Substitutions in a minibinder against the potassium transporter TrkA

The target is TrkA from Eubacteriales, possibly a single domain of it: MNKLKFDKNAQIAVLGLGKFGRSIASTLHENGIQVLCCDINPALVQEATEYCTFAIEADVTDPSALSKLGLGNFDAVVVAFSSDFEAAIITCMIAKEMNIPFVLAKANGVRQKKIMENIGVDRVVLPEMEMGERIAYQIITNDPMEYIHRSEEYEIIEMHPKQSWTGKTLQKLALRQSEGINILAIIRDSKVMAVLGPHTEIKEEDNLIVLKML

The starting binder has 73 residues: MDDFERRLRRYIEQLRHFLKNGIRFSPKHLEKIKNRFKKVMEKASHDEKDKKVFEKLFKEFEKVLKELRKLNK

Co-folded model of the target and the binder:
Amino acid sequence: MNKLKFDKNAQIAVLGLGKFGRSIASTLHENGIQVLCCDINPALVQEATEYCTFAIEADVTDPSALSKLGLGNFDAVVVAFSSDFEAAIITCMIAKEMNIPFVLAKANGVRQKKIMENIGVDRVVLPEMEMGERIAYQIITNDPMEYIHRSEEYEIIEMHPKQSWTGKTLQKLALRQSEGINILAIIRDSKVMAVLGPHTEIKEEDNLIVLKML
Amino acid sequence: MDDFERRLRRYIEQLRHFLKNGIRFSPKHLEKIKNRFKKVMEKASHDEKDKKVFEKLFKEFEKVLKELRKLNK
Repeated sequence: MNKLKFDKNAQIAVLGLGKFGRSIASTLHENGIQVLCCDINPALVQEATEYCTFAIEADVTDPSALSKLGLGNFDAVVVAFSSDFEAAIITCMIAKEMNIPFVLAKANGVRQKKIMENIGVDRVVLPEMEMGERIAYQIITNDPMEYIHRSEEYEIIEMHPKQSWTGKTLQKLALRQSEGINILAIIRDSKVMAVLGPHTEIKEEDNLIVLKML
Repeated sequence: MDDFERRLRRYIEQLRHFLKNGIRFSPKHLEKIKNRFKKVMEKASHDEKDKKVFEKLFKEFEKVLKELRKLNK
């Protein structure tokens, strides 16, 4: 899965200002990224003046309107709407025709995702489906594992301790040797304990932040 | 990396494109655009070379902003 790469000088456009698009735009903007927000609904555009760099009313399925936005110099475009699949596909196609280096799109299902990938969209996300599946597995198993970061060589995950670990110290467990796990921090009572020693005890209610080599 | 000059130039270039294409912004929105530009400038380094470059960029920005305000009617 190719991740969007950028520095603080990046310009990113977010097309569609529903909850998903707003969340992306506001987060990018709070982190110093120049963000152009665009929606056909003027009320959503007015709200966006508070959380992005430039907020513009435009029909993103109209090639003339997108050309006027100057997106050809942008580093990435996020097509953040999926409720009208035809409109979303048209917008993605126009973005690819403008030679934007990275196009990310929201889809409603696996079929839509495959179609978007076939026309050259660089990354397609299924946020509702992916979160729904994650929550369902958390309900079914009661042993959720959450990835914080993953690369080809290692992963950092949040996990519950195994029952056999509870009540024992890090020294006694020697998890680096026995499980290939290096505990980076313990989350206890909603607080992060990052200063760990050999006498630190693992408790049943803990969440563990661990490093695991792949 | 911290390339404030490049960031400010891209900001100005995008505004010039909006002006060329007749994109309009409310007076309240233009004021937010100005304040955000100034905040980036405040974070720029203090060396003498940087100061002269950023003063020139601010003049370019004010010129574009003035033209965008003229479109606002």

The site centres on a target strand carrying F54, A55 and I56, flanked by polar residues such as N9, Q11 and Q34 and by the stretch from S67 to D75. The binder faces it with two helices and their connecting loop. All structures and binding effects here are computed, with no experimental measurement behind them. Each round alters the reference, the best binder so far.

Round 1. Binder D3 grazes target N9, Q14 touches target F54 and F74 and hydrogen-bonds to the L69 backbone, and loop residue F25 rests on target I56. Would D3T, Q14R and F25D loosen the grip?

Result: Yes, the predicted grip is far weaker, and no reliable binding arrangement emerges. Placing charges beside hydrophobic target residues may be responsible.

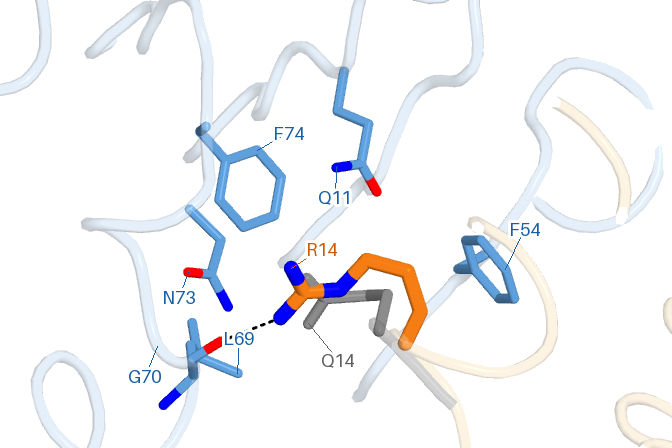
Q14R near target F54, L69 and F74, with the old side chain gray, the new one orange and target residues blue. Each close-up shows one of several predicted models, with close polar atoms joined by dashes; the text counts only contacts that most of the models share.

Round 2. Besides D3 near target N9, the binder has R6 paired with target D7, and H29 in helix 2 against target T49, F54 and A55. Would a variant with D3E, R6K and H29Y outcompete the reference?

Result: No, it is predicted to lose. Y29 gains backbone hydrogen bonds but leaves target F54, and K6 lacks the salt bridge. Either loss could matter.

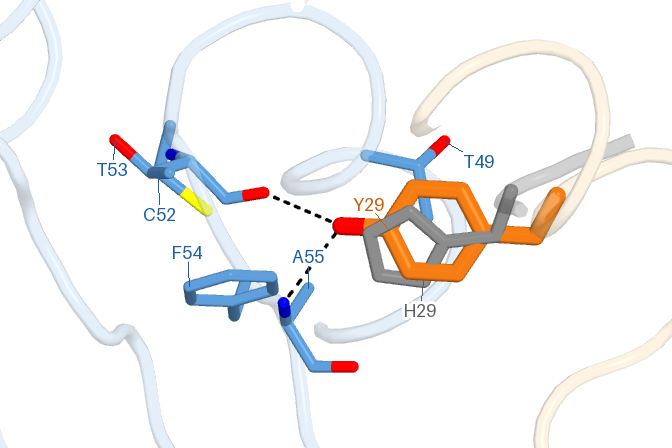
H29Y near target T49, F54 and A55.

Round 3. In helix 1, R10 bonds with target N9, Q11, N73 and D75, Y11 lies against target Q34, T53 and F54, and L15 meets F54. Do R10Y, Y11N and L15F improve binding?

Result: No, predicted binding is far worse. F15 still meets target F54, but Y10 loses the D75 salt bridge and N11 only hydrogen-bonds to Q34. Thinner packing and fewer polar links may both contribute.

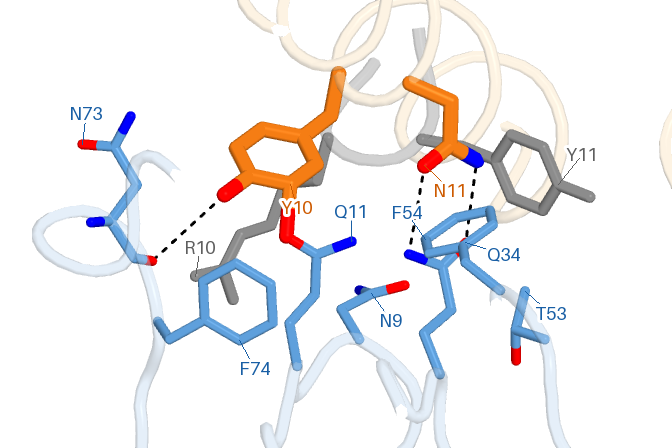
R10Y and Y11N near target Q11, Q34 and F54.

Round 4. Binder H17, in helix 1, touches target G70 and hydrogen-bonds to the backbone of S67, K68 and G70. Would H17I lose grip?

Result: No, the predicted grip tightens, and H17I joins the reference. I17 keeps only the G70 contact, while binder N21 gains a bond to the target K68 backbone. Glycine leaves the backbone exposed, and a compact nonpolar group may cover it well.

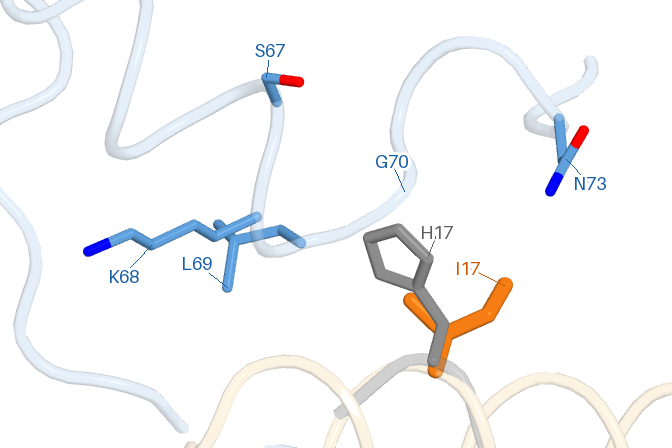
H17I near target S67, K68 and G70.

Round 5. Binder R6 now touches target N9, Q14 retains its contacts, and F18 in helix 1 covers target F54, I56 and L69. Would R6Q, Q14S and F18L together beat the reference?

Result: No, the variant is expected to lose. L18 no longer reaches target F54, and S14 gives up F74 and L69 while bonding to Q11. Smaller side chains probably leave this hydrophobic patch underfilled.

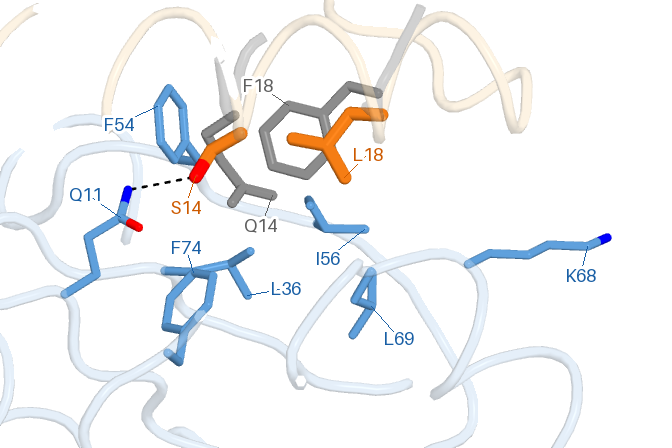
F18L and Q14S near target F54, I56 and F74.

Round 6. D3, at the start of helix 1, only brushes target N9. Does D3S strengthen binding?

Result: No, predicted binding stays about the same. S3 hydrogen-bonds to target N9, but such a peripheral bond may merely replace one with water.

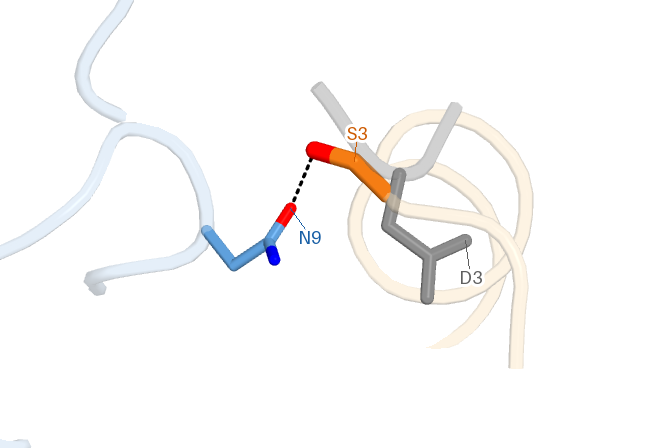
D3S beside target N9.

Round 7. Binder I17 sits against target G70. Would I17K weaken the hold?

Result: Yes, the modelled hold loosens. K17 only skims target G70 and N73, and binder F18 shifts from target L69 to L36. A flexible, charged side chain seems a poorer cover here.

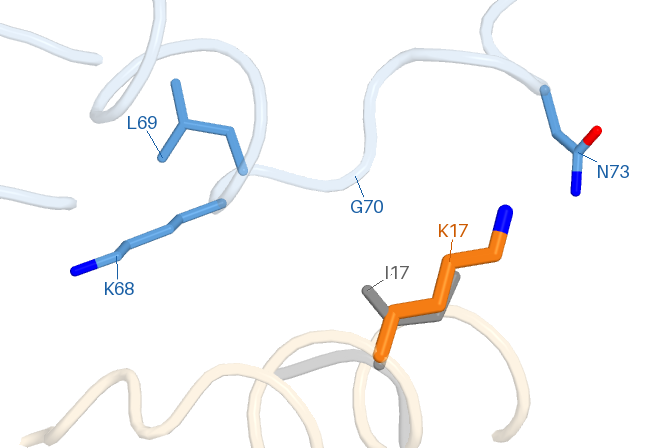
I17K near target G70 and N73.

Round 8. Binder R6 touches target N9, R7 has a backbone hydrogen bond with target Q34, and F18 spans target F54, I56 and L69. Would a variant with R6Y, R7A and F18L outcompete the reference?

Result: No, the prediction has it losing. Y6 and A7 preserve the old contacts, but L18 again misses target F54. That points to the lost aromatic ring, although F18L is never tested alone.

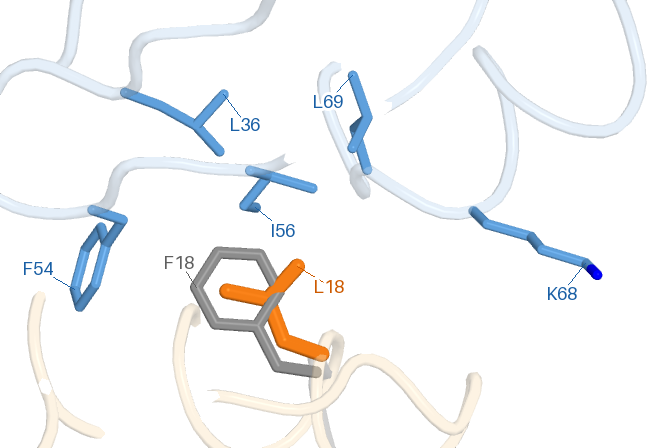
F18L near target F54, I56 and L69.

Round 9. Q14 lies against target F54 and F74 and bonds to the L69 backbone. Does Q14T make the binder bind better?

Result: No, computed binding is about level. T14 keeps both aromatic contacts and bonds to target Q11 instead of L69. Its methyl group may preserve packing that serine cannot.

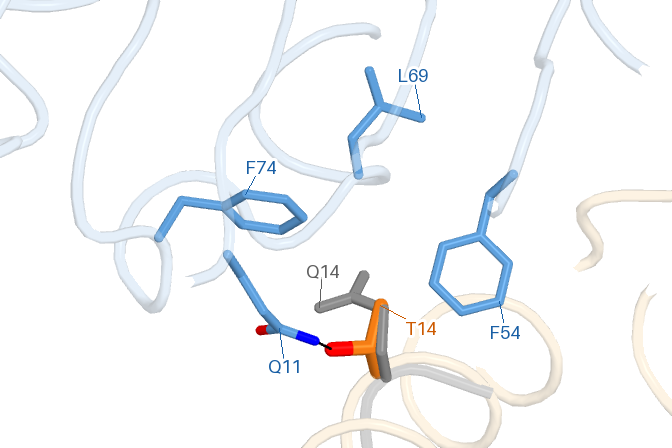
Q14T near target Q11, F54 and F74.

Round 10. Binder Y11 contacts target Q34, T53 and F54, Q14 bonds to target L69, and N21 touches and bonds to target K68. Would Y11M, Q14L and N21W cost grip?

Result: Yes, the predicted loss is large. L14 and W21 keep nonpolar contact but lose their backbone bonds, M11 leaves target T53, and binder R10 loses its bonds to target Q11. Unsatisfied polar groups are a plausible cause.

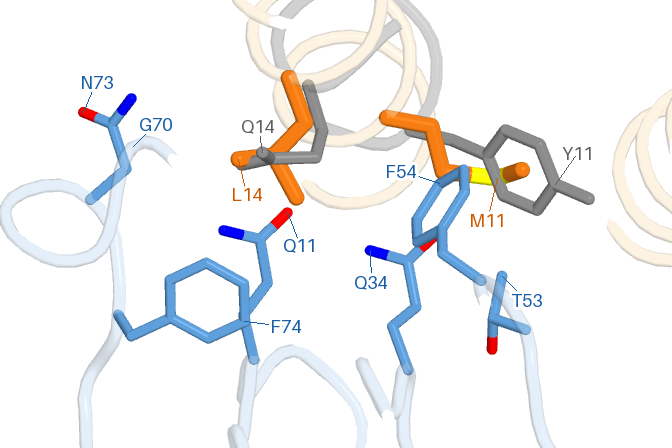
Q14L and Y11M near target Q11, Q34 and F54.

Round 11. R36, in helix 2, touches target H29 and bonds to the backbone of target T49 and C52. Would R36E outcompete the reference?

Result: Plausibly not; the prediction has them evenly matched. E36 touches and hydrogen-bonds to target H29 and T53, apparently an equal trade. The reference keeps R36.

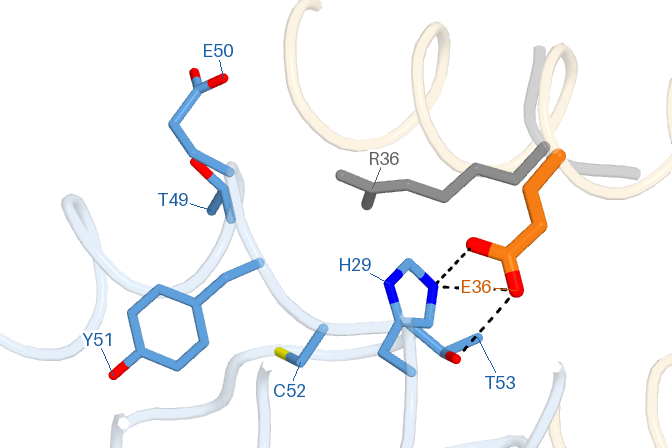
R36E near target H29, C52 and T53.

Round 12. Binder R7 makes a backbone hydrogen bond with target Q34. Does R7K help binding?

Result: No, predicted binding hardly moves. K7 keeps that bond and adds others to the backbone of target K8 and G32, but these extra contacts bring no evident benefit.

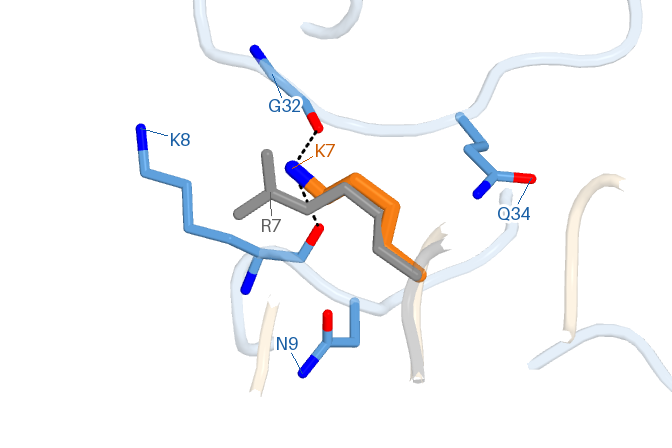
R7K near target K8, G32 and Q34.

Round 13. R10 holds a polar network that includes target D75, F25 rests on target I56, and R36 bonds to target T49 and C52. Would R10M, F25L and R36N loosen the grip?

Result: No, the expected grip is about the same. M10 merely touches target N9 and Q11, N36 makes only faint contact, and L25 still meets I56. The contacts do not explain why losing so many bonds costs so little.

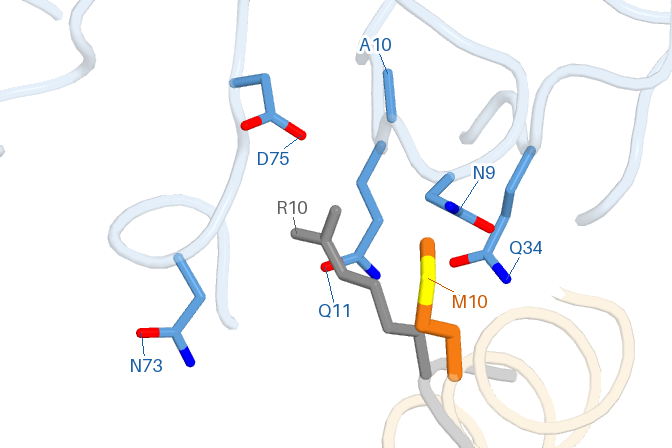
R10M near target N9, Q11 and D75.

Round 14. Binder R10 pairs with target D75, Q14 adjoins target F54 and F74, and loop residue I23 touches target I56 and L69. Would a variant with R10E, Q14K and I23F beat the reference?

Result: No, it is predicted to lose badly, and the model cannot place it reliably. E10 could repel target D75, K14 could bury a charge, and F23 could crowd the loop; their effects cannot be separated.

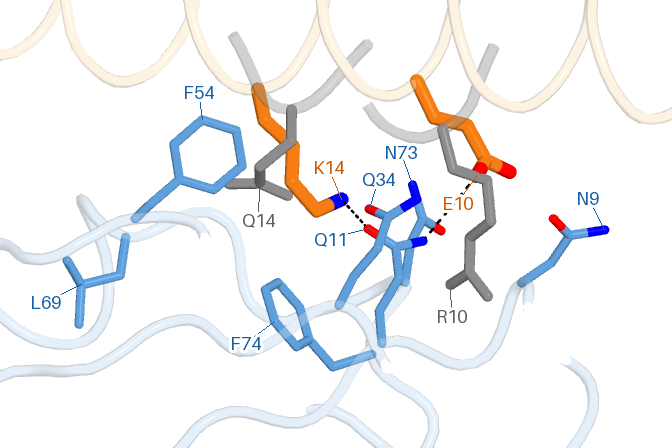
R10E and Q14K near target Q11, F54 and F74.

Round 15. Binder Y11 lies across target Q34, T53 and F54. Does Y11F raise affinity?

Result: No, predicted affinity is about unchanged. F11 makes the same contacts, suggesting that the hydroxyl contributes little.

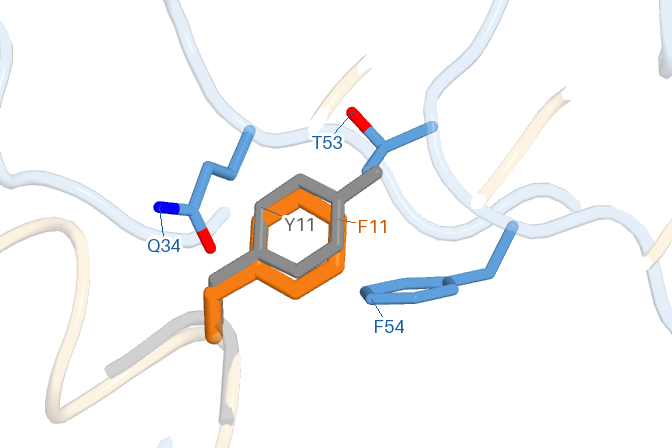
Y11F near target Q34, T53 and F54.

Round 16. D3 grazes target N9, F25 meets target I56, and R36 bonds to target T49 and C52. Would D3N, F25Q and R36K weaken the hold?

Result: Yes, the computed hold is weaker. N3 bonds to target N9, K36 loses the T49 bond, and Q25 puts a polar group against I56. Since position 36 tolerates other changes, Q25 is the likelier cause.

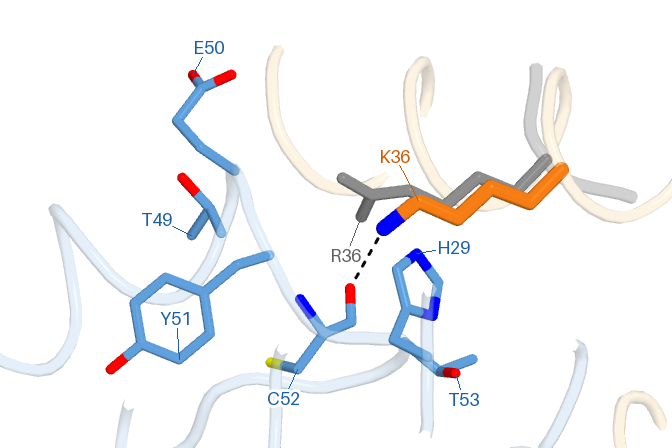
R36K near target H29, T49 and C52.

Round 17. Binder R7 bonds to target Q34, Y11 covers target Q34, T53 and F54, and R36 reaches target H29, T49 and C52. Would a variant with R7Q, Y11M and R36E outcompete the reference?

Result: Yes, it is predicted to win, and it becomes the reference. Q7 adds contact with target N9 and Q34 and a bond to the G32 backbone, M11 touches only Q34, and E36 bonds to H29 and T53. R36E alone is neutral and Y11M also appears in a losing variant, so the gain may depend on the combination.

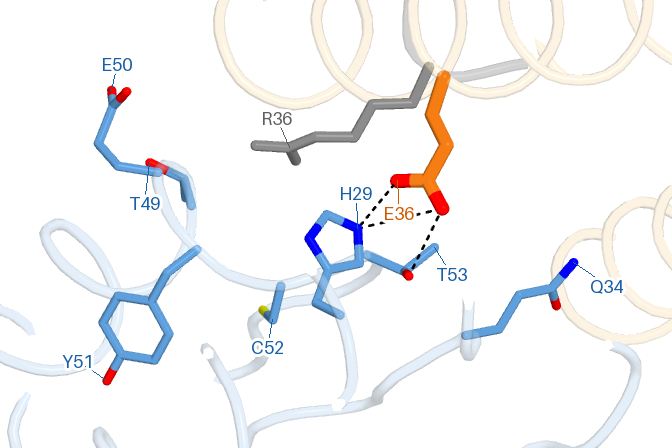
R36E near target H29 and T53.

The best design carries R7Q, Y11M, H17I and R36E and is predicted to bind far better than the start: MDDFERQLRRMIEQLRIFLKNGIRFSPKHLEKIKNEFKKVMEKASHDEKDKKVFEKLFKEFEKVLKELRKLNK

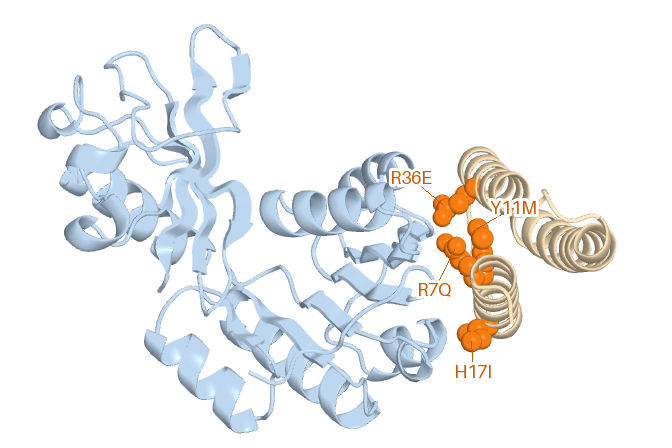
The final complex, with the target pale blue, the binder pale orange and side chains that differ from the start as orange spheres.

The predictions favor hydrophobic cover over target F54, I56 and L69, supplied by binder F18 with L15, I23, F25 and I33, and edged by binder H29. Position 18 appears to need its ring, and position 25 a nonpolar side chain. Isoleucine beats histidine and lysine at 17, although I17 makes no clear contact in the final model. Position 14 suits an uncharged hydrogen-bonding residue that also reaches target F54 and F74, such as glutamine or threonine.

Around that core, the predictions favor Q7, M11 and E36 together, with N21 bonding to target K68. R10 supplies a polar network but can be replaced in at least one combination, and extra hydrogen bonds from positions 3 or 7 do not by themselves help. The changes to avoid are lysine at 17 and, on the weaker evidence of combined substitutions, positive charge at 14, an acid at 10, leucine at 18 and polar residues at 25.